The target was a Ppx/GppA phosphatase family protein from Aliarcobacter.

Target sequence: MKNEVITIDLGSNSFRVLKYDCLNFKIIDEYHQVVGLADGLINSGLISFEALNRVIDAINIAKDKLSFKPENAVCVTTAAMRKAKNSQEALDFIEKNSGAKFKIIDSNEEARLTLLAIKYALKREKIDTQTLYYLILVVVQQSL

Starting binder sequence: LIEKAEKAVEDSLADVLDSGGTVEEFISLGDEAEAAPDDALENQEEPARAYVLNKISQLFSPN

Computed backbone of the complex, before any changes:
Amino acid sequence: MKNEVITIDLGSNSFRVLKYDCLNFKIIDEYHQVVGLADGLINSGLISFEALNRVIDAINIAKDKLSFKPENAVCVTTAAMRKAKNSQEALDFIEKNSGAKFKIIDSNEEARLTLLAIKYALKREKIDTQTLYYLILVVVQQSL
Amino acid sequence: LIEKAEKAVEDSLADVLDSGGTVEEFISLGDEAEAAPDDALENQEEPARAYVLNKISQLFSPN
């Protein structure tokens, strides 16, 4: 029985796929590509058709390289899709043409999960996880 | 690792502020993450776990 999961993160610029061993907490393989999802988004308010085709192409490459079915992947997307006026149409197009169903992560949840990921990364490198507090303080101070 | 982590914190704060959040809310999210138990990742729903795993991978990536 496999404890493998395929995860897809479609960000504003990057497209990342992980094949992950949930039993051993180990990345088995990965694929990443620049897709430029947010190209032109500030000016148009829309995810472009060209960007959507780059995403579909990237999914097709990743599924062949990592040997997975897109409908079985856990797919998440973030700020660009959150801001786009056509986000639902874009996600429906990706699902129709690839089988991948994306969930939009809201901004507070994304921030919480990023900070959690940093804590785990620090722990993996045996760095005191209180370092996260110092990073937050430095960044907050710079923003003032 | 530290440089990428700092950039990720910076980007996260900017996104929270752009979405109408506050610095105090962001600090509270940091407190929550630091207090999280070692097995919190396993207890996340699938979309959240997927995001965390991809972010961890990104943090260790040369680019």

All structures and effects described here were computed rather than measured, and may not reflect real binding.

## Design 1

Pro37→Ala + Ala48→Ser was predicted to be affinity-neutral. In the binder's long loop, Ala37 formed a backbone hydrogen bond to the target's Tyr120, which proline had only grazed. On binder helix 3, Ser48 kept alanine's contact with target Leu113 and added a hydrogen bond to Glu109. The extra bonds brought no net benefit, and neither change was kept.

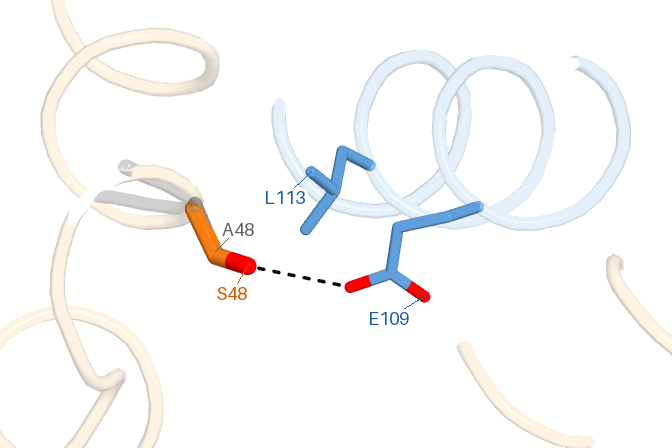
Ala48→Ser beside target Glu109 and Leu113, with the old side chain gray, the new one orange and target residues blue. In every panel, a dashed line is a polar contact in that particular model; the text counts only contacts that most of the models share.

## Design 2

Modeling suggested that Phe60→Leu gained affinity for the target. Near the end of binder helix 3, leucine met the same target residues as phenylalanine: Ala121, Arg124 and Glu125. The neighboring binder Leu59 picked up target Ala117 and Ala121, so the smaller side chain may have let the helix settle more snugly. This became the best design so far.

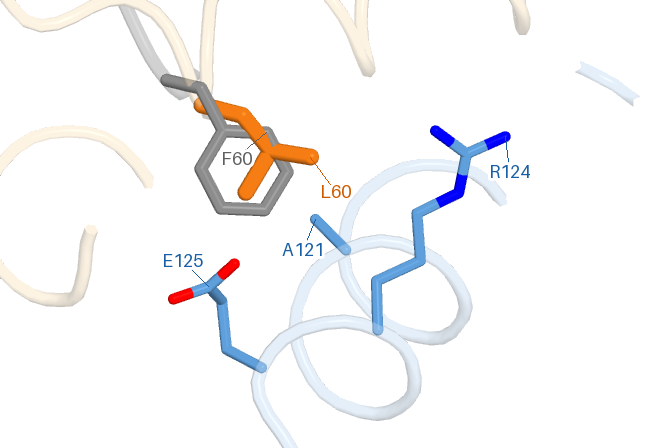
Phe60→Leu with target Ala121, Arg124 and Glu125.

## Design 3

Carrying Glu25→Ser, the binder was expected to bind like the best design so far. Glu25, on helix 2, had only brushed the target's Asn108, and serine made no lasting contact. There was apparently little to lose here, and the change was dropped.

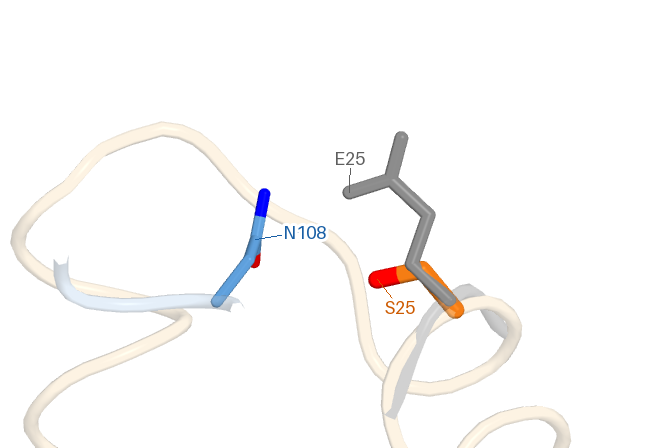
Glu25→Ser near target Asn108.

## Design 4

Asp15→Ser + Gln44→Asp was neutral for predicted binding. On binder helix 1, Ser15 traded a salt bridge with target Arg82 for a hydrogen bond, while removing a negative charge near target Glu110. In the loop, Asp44 did the reverse, turning a hydrogen bond with target Arg112 into a salt bridge. The effects may have canceled, and the pair was set aside.

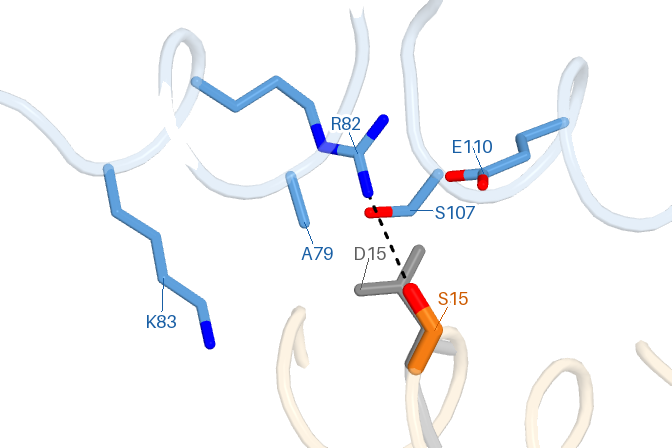
Asp15→Ser among target Arg82, Lys83, Ser107 and Glu110.

## Design 5

Per the model, Asn54→Phe moved binding downward from the best design so far. Asn54, on helix 3, had hydrogen-bonded to Thr7 on the target's strands. The ring spread across target Thr7, Ile8, Asp9, Arg16, Val17 and Leu18 but could not supply that bond, and binder Tyr51 lost its own bond to target Thr114. Broader contact seemed a poor substitute for polar pairing, so asparagine stayed.

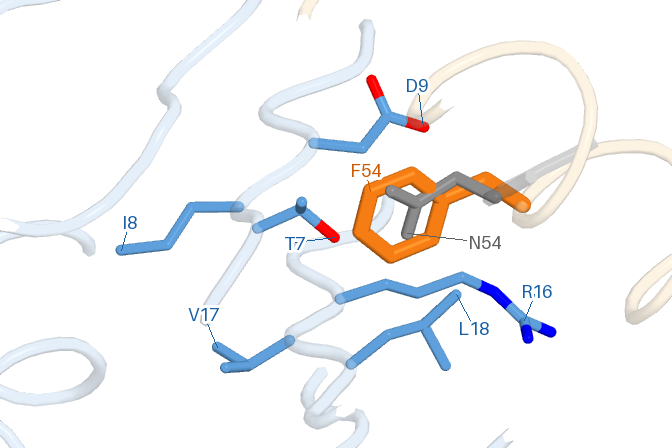
Asn54→Phe against target Thr7, Ile8, Asp9, Arg16, Val17 and Leu18.

## Design 6

Ala48→Ile underperformed the best design so far in the prediction. Alanine had sat against the target's Leu113, whereas isoleucine only skimmed it, and binder Gln44 lost its hydrogen bond to target Arg112. Since serine had been tolerated in design 1, this helix 3 position probably needed a small side chain. Alanine was retained.

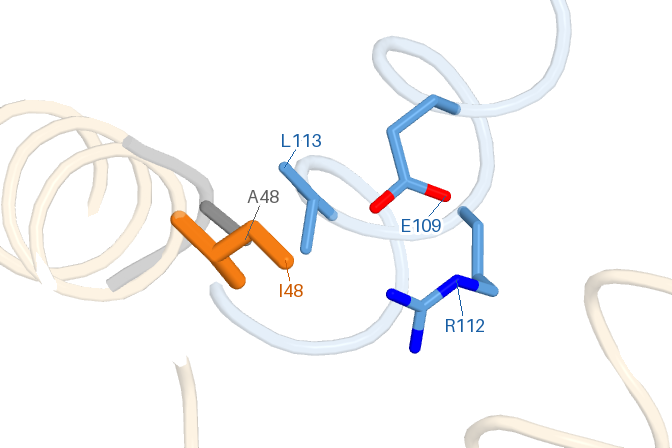
Ala48→Ile near target Glu109, Arg112 and Leu113.

## Design 7

Ala33→Leu + Glu34→Phe came out as affinity-neutral in the model. On binder helix 2, Leu33 extended its nonpolar contact from target Leu115 to Leu116 and Lys119. Phe34 lay against target Thr129, Leu132 and Tyr133, but backbone bonds from binder positions 34 and 36 to Lys119 disappeared. Those losses may have offset the added hydrophobic contact, and neither change was kept.

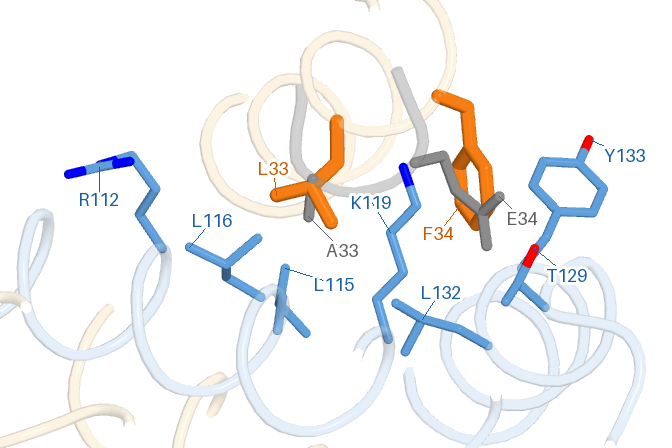
Ala33→Leu + Glu34→Phe with target Leu115, Leu116, Lys119, Thr129, Leu132 and Tyr133.

## Design 8

Modeling suggested that Asp39→His + Glu46→Val cost the binder affinity. Loop residue 39 went from a glancing contact with target Tyr120 to no steady contact. On helix 3, Val46 met target Val5 and Cys22 instead of Val74, while binder Pro47, Ala50 and Tyr51 lost contacts with target Lys103, Val74 and Val76, respectively. A shifted helix could explain the loss, though neither change was isolated. Both were discarded.

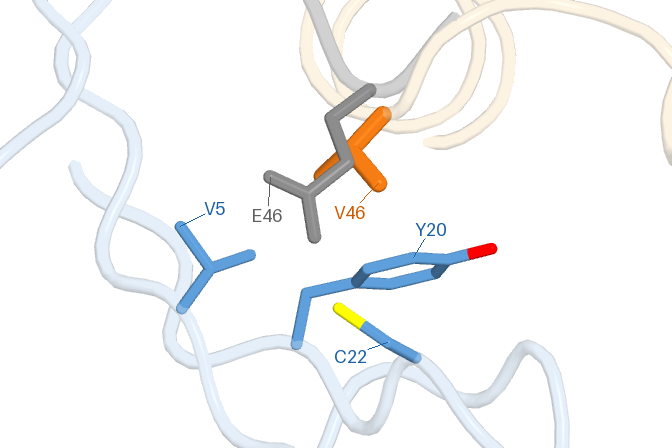
Glu46→Val near target Val5, Tyr20 and Cys22, with the old binder laid onto the new pose.

## Design 9

With Asp39→Trp, the binder was predicted to bind much like the best design so far. Aspartate had hardly reached the target's Tyr120, and even tryptophan found no stable partner. This loop position seemed peripheral, hinting that position 46 had mattered more in design 8. Aspartate stayed.

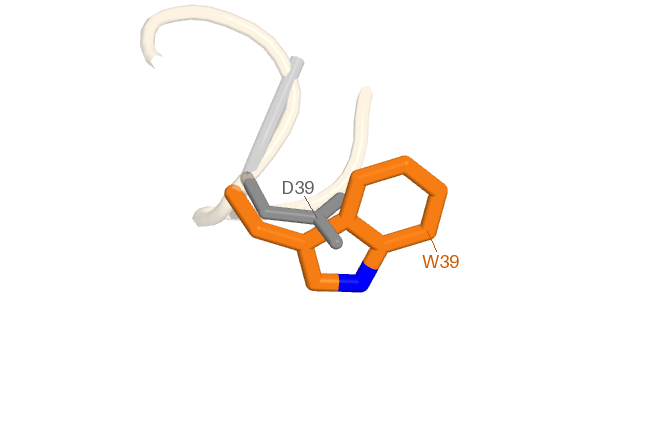
Asp39→Trp, with no target residue close enough to be drawn.

## Design 10

Val16→Phe was a gain for predicted binding. From binder helix 1, valine had scarcely reached the target's Ser107, Asn108 and Ala111, while phenylalanine rested against the last two. The ring probably filled unused space. Nearby contacts rearranged: binder Ser12 moved from target Ala111 to Thr114, and binder Ser19 lost its hydrogen bond to Ser107. The change joined Leu60 in the best design so far.

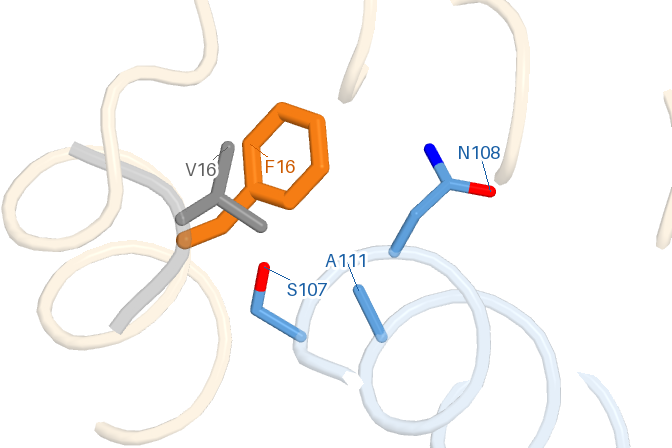
Val16→Phe beside target Ser107, Asn108 and Ala111.

## Design 11

Per the model, Leu60→Trp sent binding sharply downward. Tryptophan still met the target's Ala121, Arg124 and Glu125, even adding a hydrogen bond to Glu125. However, binder Ile56 lost contact with target Tyr120, and binder Asp15 lost its salt bridge to target Arg82. The order of leucine, then phenylalanine, then tryptophan suggested limited room at this end of helix 3. Leucine stayed.

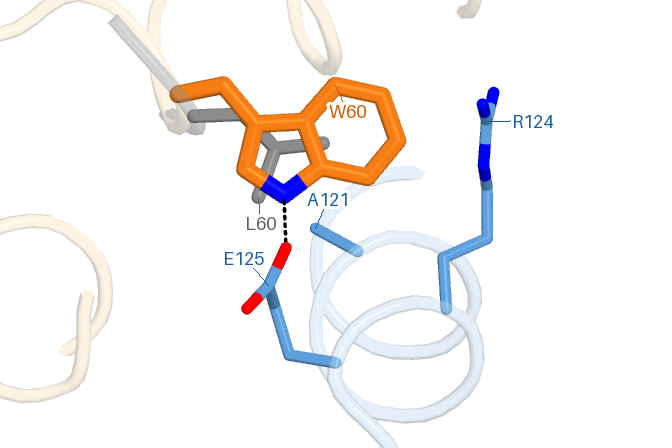
Leu60→Trp with target Ala121, Arg124 and Glu125.

## Design 12

Phe26→Gln fell far short of the best design so far in predicted binding. From binder helix 2, phenylalanine had nestled against the target's Ala111, Leu115 and Ile136, which glutamine only grazed. Binder Val9 and Ile27 also lost touch with target Leu135 and Val140, respectively. The ring likely anchored this hydrophobic patch in a way a polar amide could not, and it was retained.

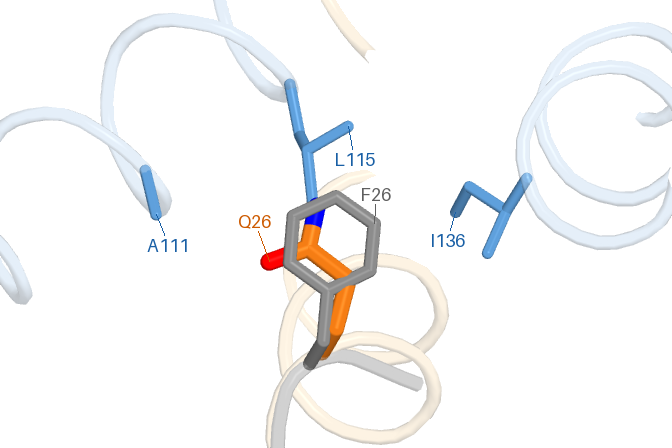
Phe26→Gln facing target Ala111, Leu115 and Ile136.

## Design 13

Gln44→Glu + Asn54→Gln was predicted to be affinity-enhancing. Binder Glu44 turned a hydrogen bond with target Arg112 into a salt bridge, despite lying near the like-charged Glu109. Binder Gln54 kept the bond to target Thr7 and, with its longer reach, added hydrogen bonds to the backbone of Thr7 and Arg16. Either change could have helped, and both entered the best design so far.

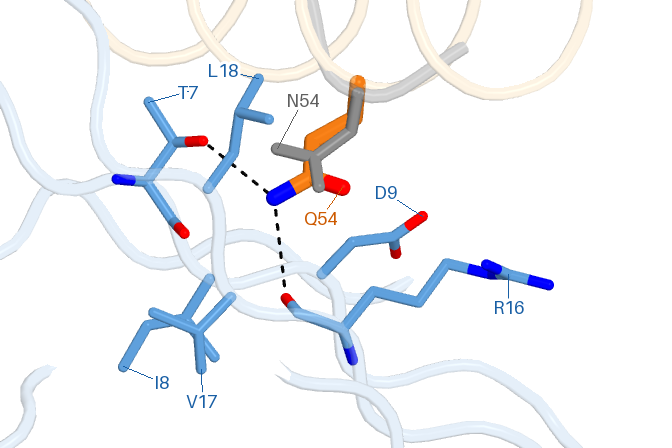
Asn54→Gln against target Thr7, Ile8, Asp9, Arg16, Val17 and Leu18.

## Design 14

Modeling suggested that Leu13→Phe + Gln54→Leu lost affinity. On binder helix 1, Phe13 kept target Val139 and Val140 and also reached Ser143. Binder Leu54 lay against the target's strands but gave up all of glutamine's hydrogen bonds. That echoed design 5 and made position 54 the likelier cause, although Phe13 was not tested alone. The pair was dropped.

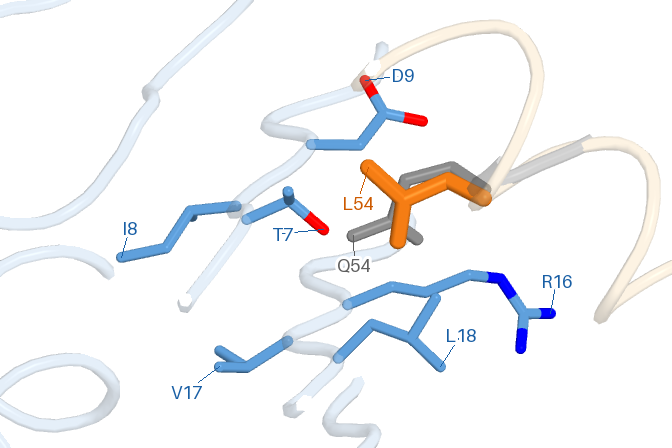
Gln54→Leu against target Thr7, Ile8, Asp9, Arg16, Val17 and Leu18.

## Design 15

Carrying Pro37→Asp + Leu59→Trp, the binder was expected to bind worse than the best design so far. Loop residue 37 kept its backbone bond to target Tyr120. On helix 3, Trp59 held target Ile118 but exchanged Ala121 for Thr114 and Ala117, while binder Lys55 lost Ala117. The large ring may have crowded its neighbors, though the two effects could not be separated. Neither change was kept.

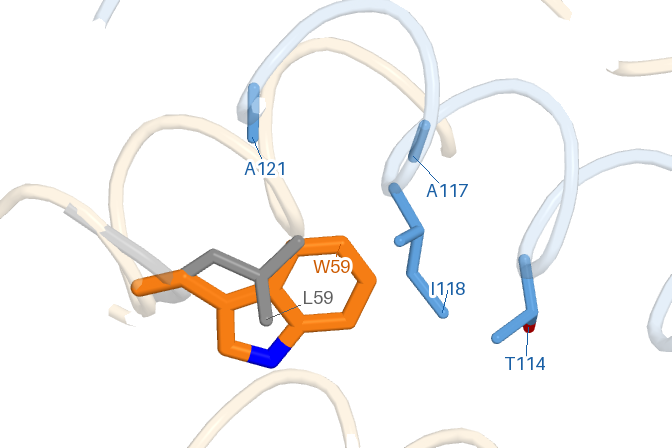
Leu59→Trp along target Thr114, Ala117, Ile118 and Ala121.

## Design 16

Glu10→Lys was binding-neutral in the model. Both side chains leaned from binder helix 1 onto the target's Val139, presumably through their nonpolar stems. Neither formed a salt bridge with the target, which may explain why reversing the charge mattered so little. Glutamate stayed.

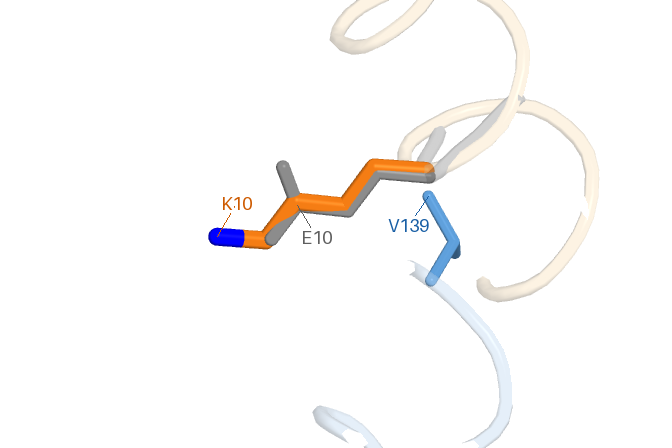
Glu10→Lys beside target Val139.

## Design 17

Per the model, Glu10→Asp + Glu34→Gln moved binding neither up nor down. Binder Asp10 still reached target Val139. Binder Gln34 kept the backbone bond to target Lys119 and hydrogen-bonded to the backbone of Thr129 instead of Gln130, lying less closely against both. Similar polar side chains seemed interchangeable here, and the pair was not adopted.

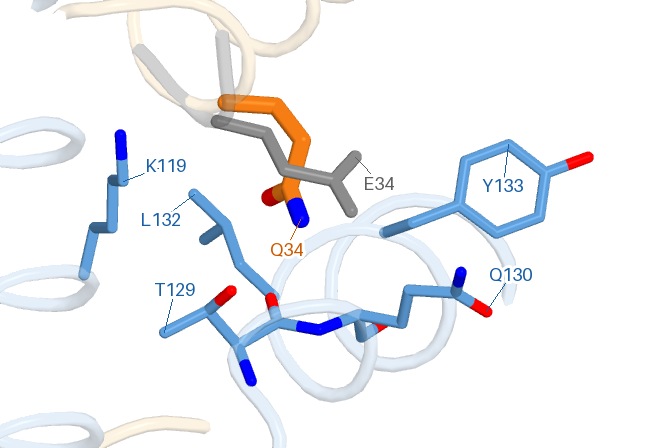
Glu34→Gln among target Lys119, Thr129, Gln130, Leu132 and Tyr133.

## Design 18

Glu6→Lys + Ala40→Ser roughly matched the best design so far in predicted binding. On binder helix 1, Lys6 settled against target Leu135 and Val139, which glutamate had only brushed, but binder Val9 lost Leu135. In the loop, Ser40 turned a faint contact with target Tyr120 into a hydrogen bond. These additions gave no clear advantage and were not kept.

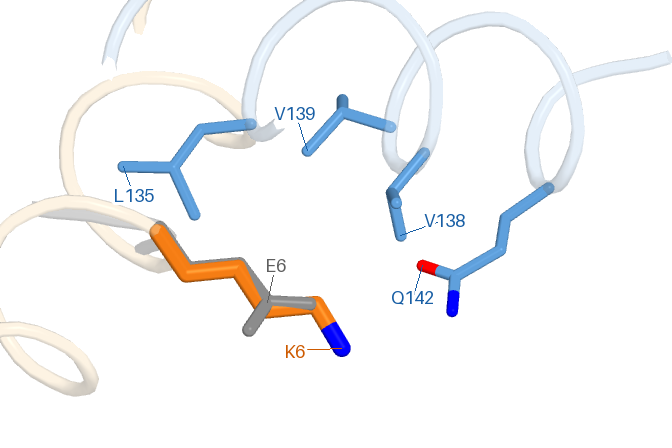
Glu6→Lys near target Leu135, Val138, Val139 and Gln142.

## Design 19

Glu44→Val was predicted to be affinity-reducing. Glutamate had reached from the binder's loop to form a salt bridge with target Arg112, while valine had no steady contact. Glutamine and aspartate had also bonded to Arg112, so the loss probably came from leaving it without a polar partner at this position. Glutamate stayed.

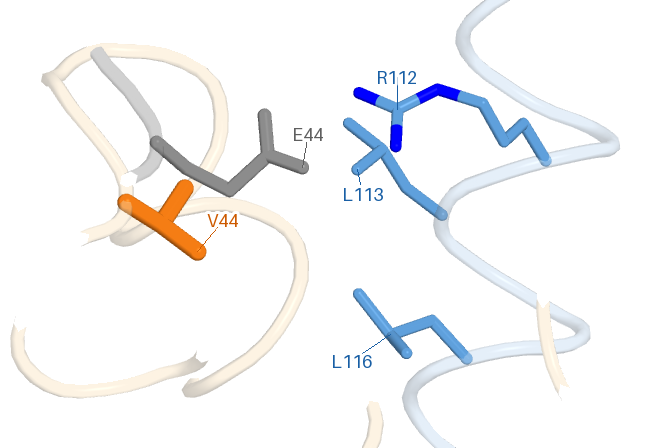
Glu44→Val near target Arg112, Leu113 and Leu116.

## The final design

The best overall was design 13, carrying Val16→Phe + Gln44→Glu + Asn54→Gln + Phe60→Leu. It was predicted to bind far better than the starting binder, with a confidently modeled interface.

Final binder sequence: LIEKAEKAVEDSLADFLDSGGTVEEFISLGDEAEAAPDDALENEEEPARAYVLQKISQLLSPN

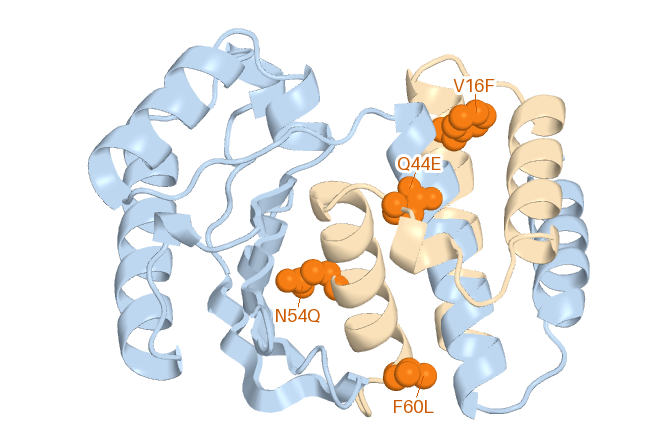
The final complex, with the target pale blue, the binder pale orange and side chains that differ from the start as orange spheres.

## What the predictions favored

On the target's helices, the predictions favored hydrophobic side chains sized to their sites. Binder Phe26 covered target Ala111, Leu115 and Ile136, with Phe16 also reaching Ala111, while binder Leu59 and Leu60 suited the stretch from target Ile118 to Glu125. Binder position 48 did best with a small residue against target Leu113. Binder Val9 and Tyr51 also made broad contacts but were never varied.

Elsewhere, the predictions favored polar partners: glutamine at binder position 54 to hydrogen-bond with target Thr7 and the strand backbone, and glutamate or a similar residue at 44 for target Arg112. Binder positions 6, 10, 25, 34, 39 and 40 accepted changes with no predicted gain.

The changes to avoid were a polar residue at binder position 26, tryptophan at 60, extra bulk at 48, and nonpolar residues at 44 or 54. Val46 and Trp59 were also suspect, though each was tested only in a pair. Added contact alone did not reliably improve predicted binding, especially where it displaced hydrogen bonds or disturbed neighboring residues.